User: An arginine on a target helix reaches both a strand and a helix of my 67-residue minibinder. The target is a DNA ligase LigA-related protein from Paenibacillus.

Target: MTSRNDDFLTVATIMQRRRQFLVHSFLYYVLDESFISDGQFNDWCRELIQLQADHPDLCADLPYHELTKNLNTDFSAEAMGIGKSDYPLPIVSAALFTLHQHKKSKTAFKNFAEKYGYGLES

Starting binder: MNFKGVKIEKLEGEELWAVMTQKNIVLGVLDKKQLEKNKKFLEKAEEIMPGLSPDTYVEIFLFTYKQ

Predicted complex (target, then binder):
């Protein structure tokens, strides 16, 4: 019971840090946007590296494993060879929606996404 | 409960809810405040971006754009 809950929380944290890495790397490298500090991003990346090193048996079957398994102290998706087309569509869509909400944009989302070169289906 | 093809289960002895695939792969854990906040965020996304895949809406539901 408690041990099962501990594993759930560990996996959930790994997944949260993987999403944070992918979303904010996409915003930064692909869209030239950021709404978190470099310090915060680096702290999340350090935490992800440590969690994946401490729990290798939990990581291999989790989503985004191949995109995150080689994250190192550069914290750079670009240096890892992750390009614009490598980001999963759910990550791209979540990032664009979140950016739209963060900016409190009055632009219709379709037009907002098109400014960044994305024609999302609706 | 089922939601966009994932399960939401309360953790025993905790005020936390696990979001999992049907094969019990944990995608996230939310407290009650996060559930309500993330549900409203998702409702907004469904309003302005209808017709996306269930996987996309699950990612929006689970992503916290500020900590």
């Amino acid at each position: 019971m408690t041990s099962r809950n501990d594993d759930f929380l560990t996996v959930a944290t790994i997944m949260q840090r993987r999403r944070q890495f992918l979303v904010h790397s996409f915003l930064y490298y692909v869209l030239d946007e950021s709404f978190i500090s470099d310090g915060q991003f680096n702290d999340w990346c350090r935490e992800l590296i440590q969690l994946q090193a401490d729990h290798p048996d939990l990581c291999a079957d989790l989503p985004y494993h191949e995109l995150t398994k080689n994250l190192n102290t550069d914290f750079s998706a670009e240096a890892m060879g992750i390009g614009k087309s490598d980001y999963p569509l759910p990550i791209v869509s979540a990032a664009l929606f979140t950016l739209h909400q963060h900016k409190k944009s009055k632009t219709a989302f379709k037009n907002f996404a098109e400014k960044y070169g994305y024609g999302l289906e609706s | 409960m089922n939601f966009k093809g994932v399960k939401i289960e309360k953790l025993e002895g905790e005020e936390l809810w696990a979001v999992m695939t049907q094969k019990n792969i944990v995608l996230g854990v939310l407290d009650k405040k996060q559930l309500e906040k993330n549900k409203k965020f998702l409702e907004k996304a469904e309003e302005i971006m209808p017709g996306l895949s269930p996987d996309t809406y699950v990612e929006i539901f689970l992503f916290t754009y500020k900590q």

What does that arginine do?

Advisor: Target Arg19 hydrogen-bonds to the backbone of binder Leu27 and forms a salt bridge with binder Glu59. These structures, like every gain or loss of binding, are computed rather than measured.

User: With that binder as the baseline, what would you expect from the mutations L16I, P50T and T56I?

Advisor: Probably weaker binding. Ile16 packs more closely against target Leu9, and Ile56 adds target Leu89 to its Pro90 contact. However, the binder's first helix loses contacts with target Phe97 and Gln101, which may outweigh those gains.

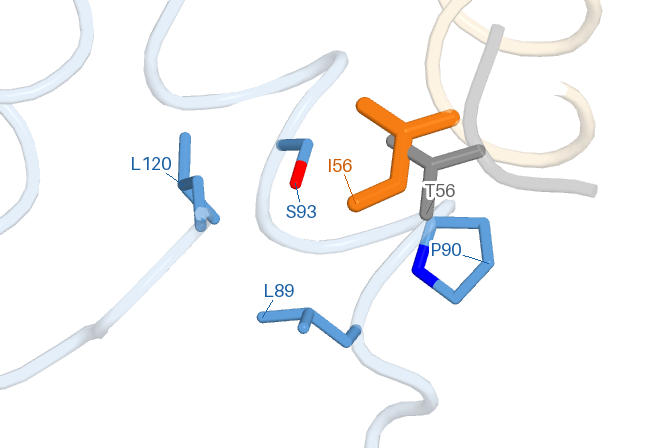
T56I near target Leu89 and Pro90, with old side chains gray, new ones orange and target residues blue. Dashes in these pictures mark polar contacts in a single prediction; the text follows the consensus of the predictions, so the two can differ.

User: Classify the effect of E9F, L11F and Y65R on binding.

Advisor: Greatly decreased, by prediction, with no reliable bound arrangement. Binder Leu11 normally rests on target Asn5 and Phe8, and binder Tyr65 on target Phe35, Thr98 and His102. Added bulk or charge could disturb either patch.

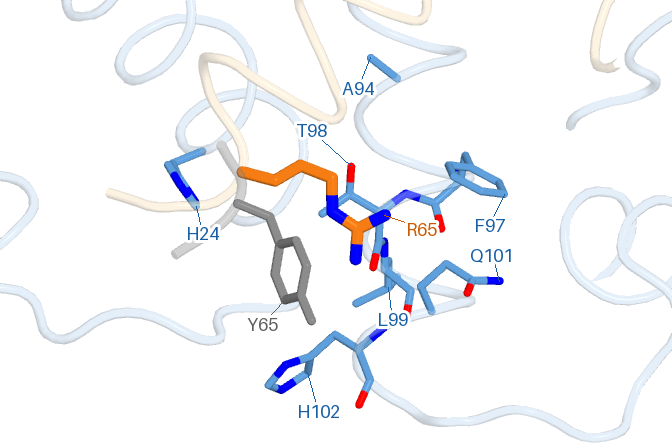
Y65R overlaid on the baseline pose, near target Thr98 and His102.

User: How would you characterise the impact of E59D and F63Y on the bound state?

Advisor: It is strongly destabilised in the model. Asp59 keeps the salt bridge to target Arg19, while Tyr63 trades packing against target His24 for a hydrogen bond. Burying that hydroxyl may cost more than the bond repays.

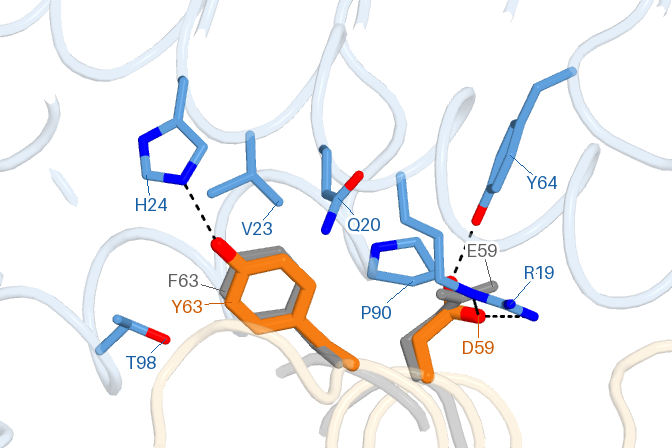
E59D and F63Y near target Arg19, Val23 and His24.

User: Should I48L, I60V and L62K be avoided?

Advisor: Together, yes: predicted binding drops sharply, and the binder docks differently. Its positions 48 and 60 leave target Phe97, and 62 leaves target Arg19. Lysine beside arginine could be repulsive, though this step cannot single it out.

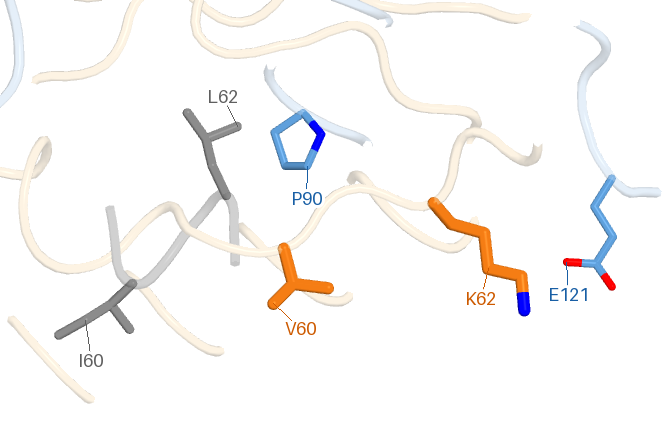
I60V and L62K near target Pro90 and Glu121, with the old binder overlaid on the new pose.

User: Do I60V and Y65F reduce binding?

Advisor: No, they are predicted to increase it greatly, and this becomes the baseline. The smaller Val60 keeps target Ala94 and Phe97 and adds Ser93, suggesting a snugger fit. Phe65 gives up the tyrosine's contacts, while binder Glu9 gains a salt bridge to target Arg4. Neither mutation alone can take the credit.

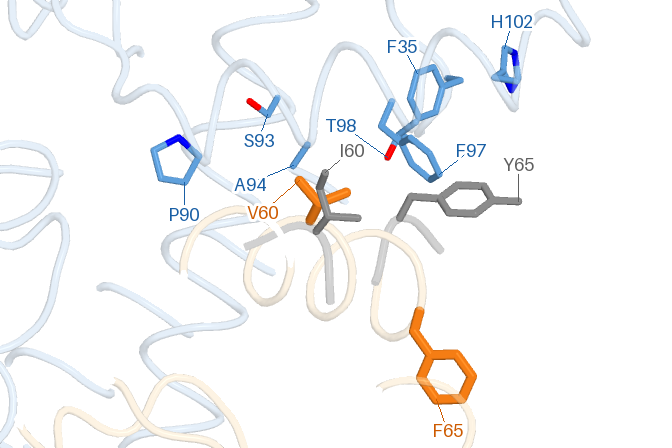
I60V and Y65F near target Ser93, Ala94, Phe97 and His102.

User: What would you expect from L27Y, L52I and E59L?

Advisor: Probably much weaker binding, as no dependable complex emerges. Leucine cannot reproduce binder Glu59's salt bridge to target Arg19 or its hydrogen bond to target Tyr64. Position 27, that arginine's backbone partner, changes too.

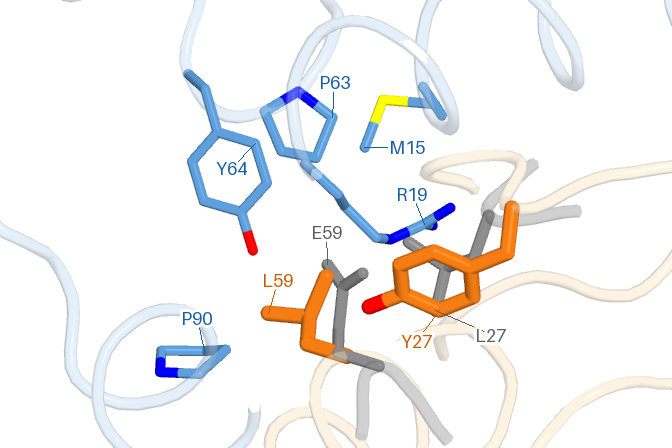
E59L and L27Y overlaid on the baseline pose, near target Arg19 and Tyr64.

User: Classify the effect of E12N, L52V and E59K.

Advisor: Computed binding is greatly decreased, again without a convincing placement. Lys59 would face target Arg19 with like charge, a plausible cause. Shortening binder Leu52, which rests on target Leu89, may contribute.

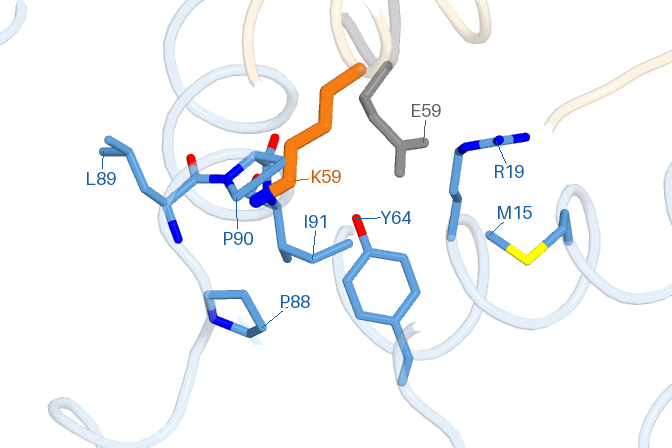
E59K overlaid on the baseline pose, near target Arg19 and Tyr64.

User: How do L11I and L16V affect the bound state?

Advisor: The prediction is strong destabilisation. Ile11 keeps target Asn5 and Phe8 but loses Leu9, and binder Glu9 and Val29 slip off that phenylalanine. Branching near the backbone may suit this loop poorly.

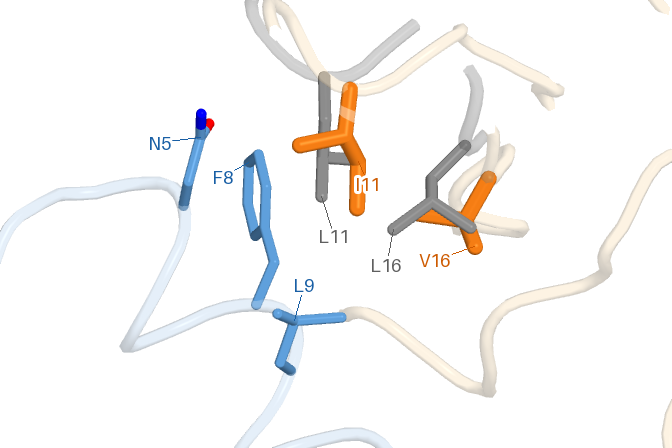
L11I and L16V near target Asn5, Phe8 and Leu9.

User: Should E9I, L27D and T56Y be avoided?

Advisor: As a set, yes: predicted binding collapses, leaving no trustworthy pose. Ile9 cannot pair with target Arg4, and tyrosine may be too large where binder Thr56 meets target Pro90.

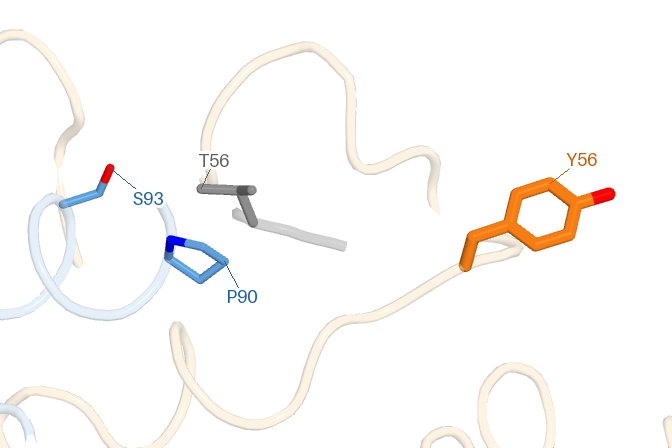
T56Y overlaid on the baseline pose, near target Pro90 and Ser93.

User: Do E59D, F63M and K66V reduce binding?

Advisor: No, modelled binding increases, and all three join the baseline. Asp59 retains its bonds to target Arg19 and Tyr64. Flexible Met63 lies along target Arg19, Gln20, Val23, His24 and Ala94, and Val66 preserves a backbone hydrogen bond to target Gln16. Since E59D appears here too, the earlier loss points more toward F63Y, although the baselines differ.

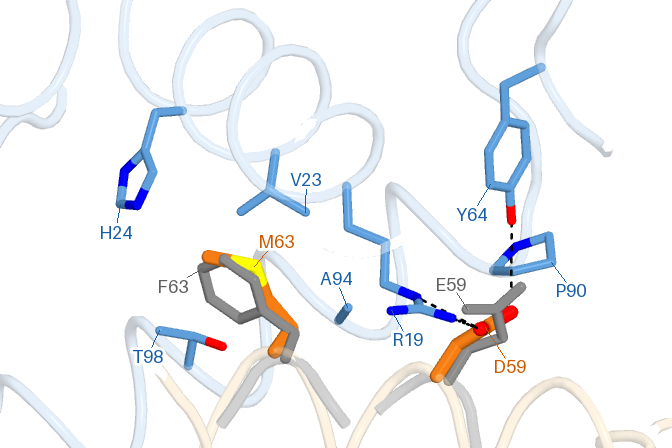
F63M and E59D near target Arg19, Val23, His24 and Tyr64.

User: What would you expect from E12K and M49N?

Advisor: Probably much weaker binding, with a shifted pose. Position 12 loses its backbone hydrogen bond to target Asn5. Where methionine spans target Ser93, Phe97 and Phe109, the short, polar Asn49 reaches only Phe109, likely a poor match for an aromatic patch.

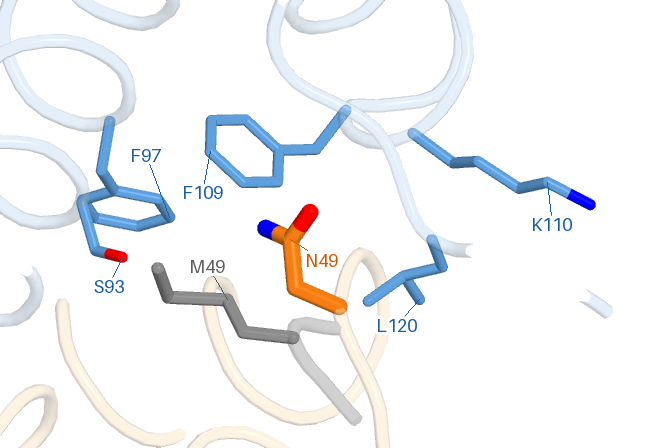
M49N near target Ser93, Phe97 and Phe109.

User: Classify the effect of I48L, T56H and V60L.

Advisor: Greatly decreased, by prediction. His56 still meets target Pro90, and Leu60 keeps valine's partners, though binder Met49 loses target Ser93. Crowding is possible, but the contacts hardly explain so large a drop.

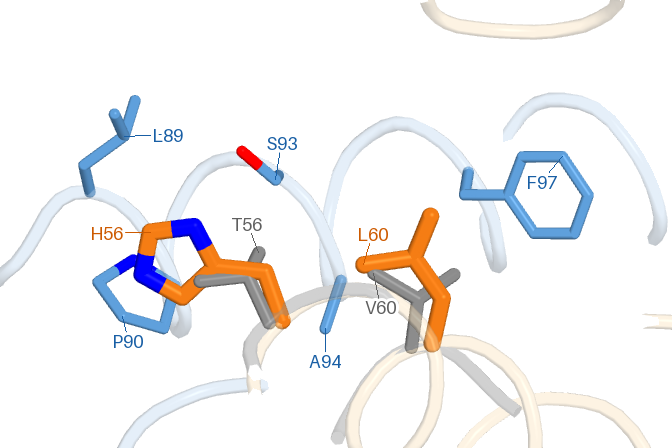
V60L and T56H near target Pro90, Ser93, Ala94 and Phe97.

User: How do E9R, L62M and Q67D affect the bound state?

Advisor: It is severely destabilised in the model, which cannot place the binder reliably. Arg9 turns the attraction to target Arg4 into likely repulsion. The other mutations alter positions whose backbones bond to target Gln16 and Gln20.

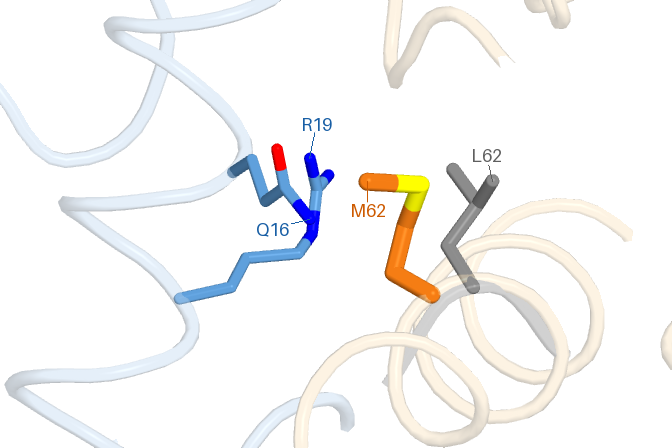
L62M near target Gln16 and Arg19.

User: Should L11R, E12A and E14T be avoided?

Advisor: In combination, yes: predicted binding falls steeply and the binder shifts. Arg11 gains a hydrogen bond to target Asn5 but loses Leu9, while Ala12 lets go of that asparagine. The salt bridge to target Arg4 also disappears, suggesting that the whole patch loosens.

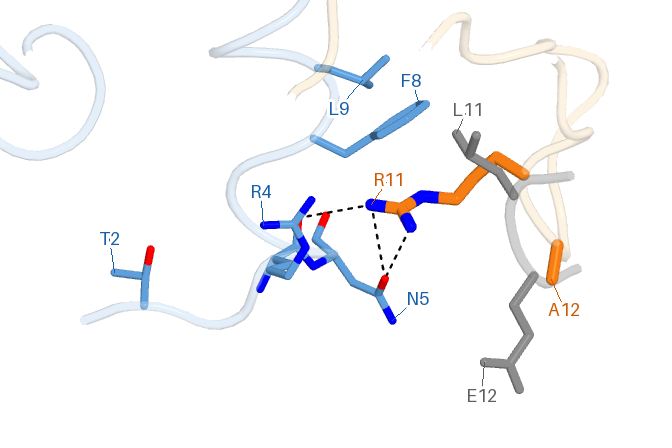
L11R and E12A near target Arg4, Asn5, Phe8 and Leu9.

User: Do V29L, F65Q and Q67K reduce binding?

Advisor: Yes, greatly, in the prediction. On the target, Leu29 loses Phe8, Gln65 drops the baseline's contact with Phe97, and Lys67 loses the backbone hydrogen bond to Gln20. Any of these could matter.

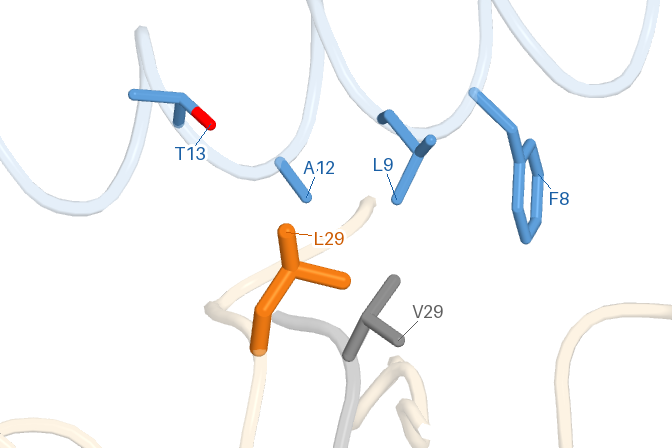
V29L near target Phe8, Leu9 and Ala12.

User: What would you expect from V60A and L62M?

Advisor: Probably weaker binding. Met62 keeps leucine's contacts and adds packing on target Gln16, whereas Ala60 no longer reaches target Ser93. Alanine may underfill the space.

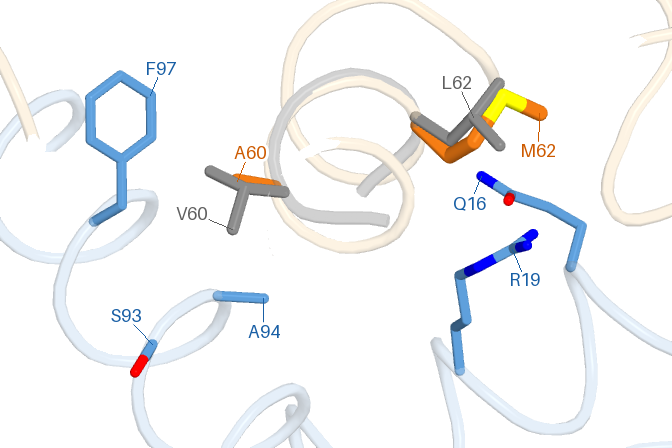
V60A and L62M near target Gln16, Arg19, Ser93 and Phe97.

User: Classify the effect of P50K, P54I and M63Y.

Advisor: Computed binding is greatly decreased. Lys50 loses proline's contact with target Leu120, and replacing two prolines may loosen the binder. Tyr63 adds packing on target Thr98 and a hydrogen bond to His24, yet once more belongs to a poorer design.

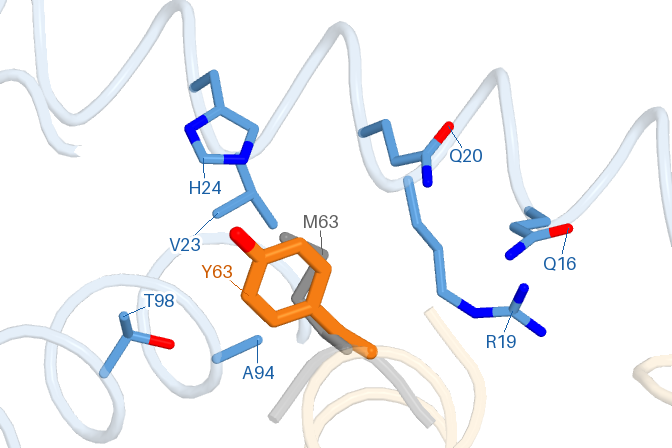
M63Y near target Val23, His24 and Thr98.

User: How do V26I and L62F affect the bound state?

Advisor: It is predicted to be destabilised. Ile26 holds target Phe8 and Val11 but loses Ala12. Phe62 keeps leucine's contacts, while binder Val66 loses its backbone bond to target Gln16. The extra bulk may nudge the chains apart.

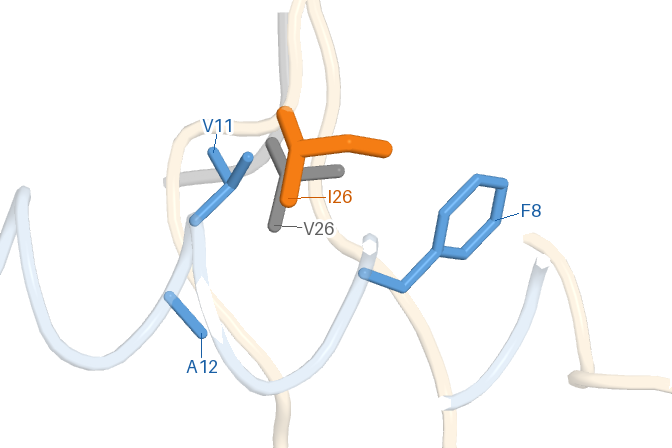
V26I near target Phe8, Val11 and Ala12.

User: Which design comes out best, and what does this target want?

Advisor: The design carrying E59D, V60 in place of isoleucine, F63M, Y65F and K66V, which is predicted to bind far better than the start.

Final binder: MNFKGVKIEKLEGEELWAVMTQKNIVLGVLDKKQLEKNKKFLEKAEEIMPGLSPDTYVDVFLMTFVQ

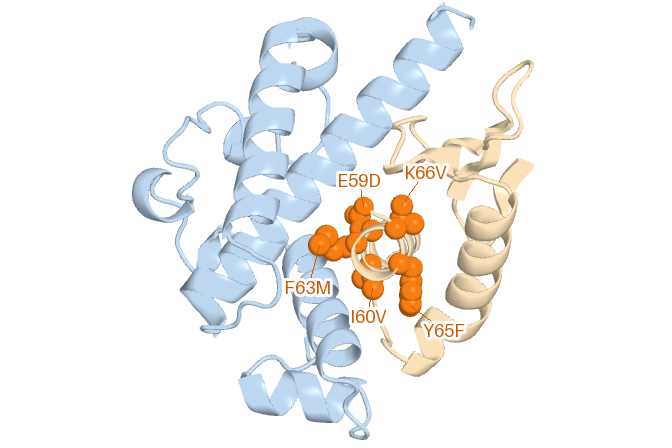
The final complex, with the target pale blue, the binder pale orange and changed side chains as orange spheres.

The predictions favor acidic residues at binder positions 59 and 9, facing target Arg19 and Arg4. They favor modest hydrophobic side chains around target Phe8 (binder Leu11, Val26 and Val29), and binder Met49, Val60 and Phe65 against target Phe97. Binder Met63 suits the surface by target Val23 and His24, with backbone hydrogen bonds to target Asn5, Gln16, Arg19 and Gln20 completing the interface.

Because the mutations come in groups, each warning is an inference: avoid positive charge opposite the arginines, tyrosine at binder position 63, polar replacements at 11 or 49, and added bulk at 26, 29, 56 or 60.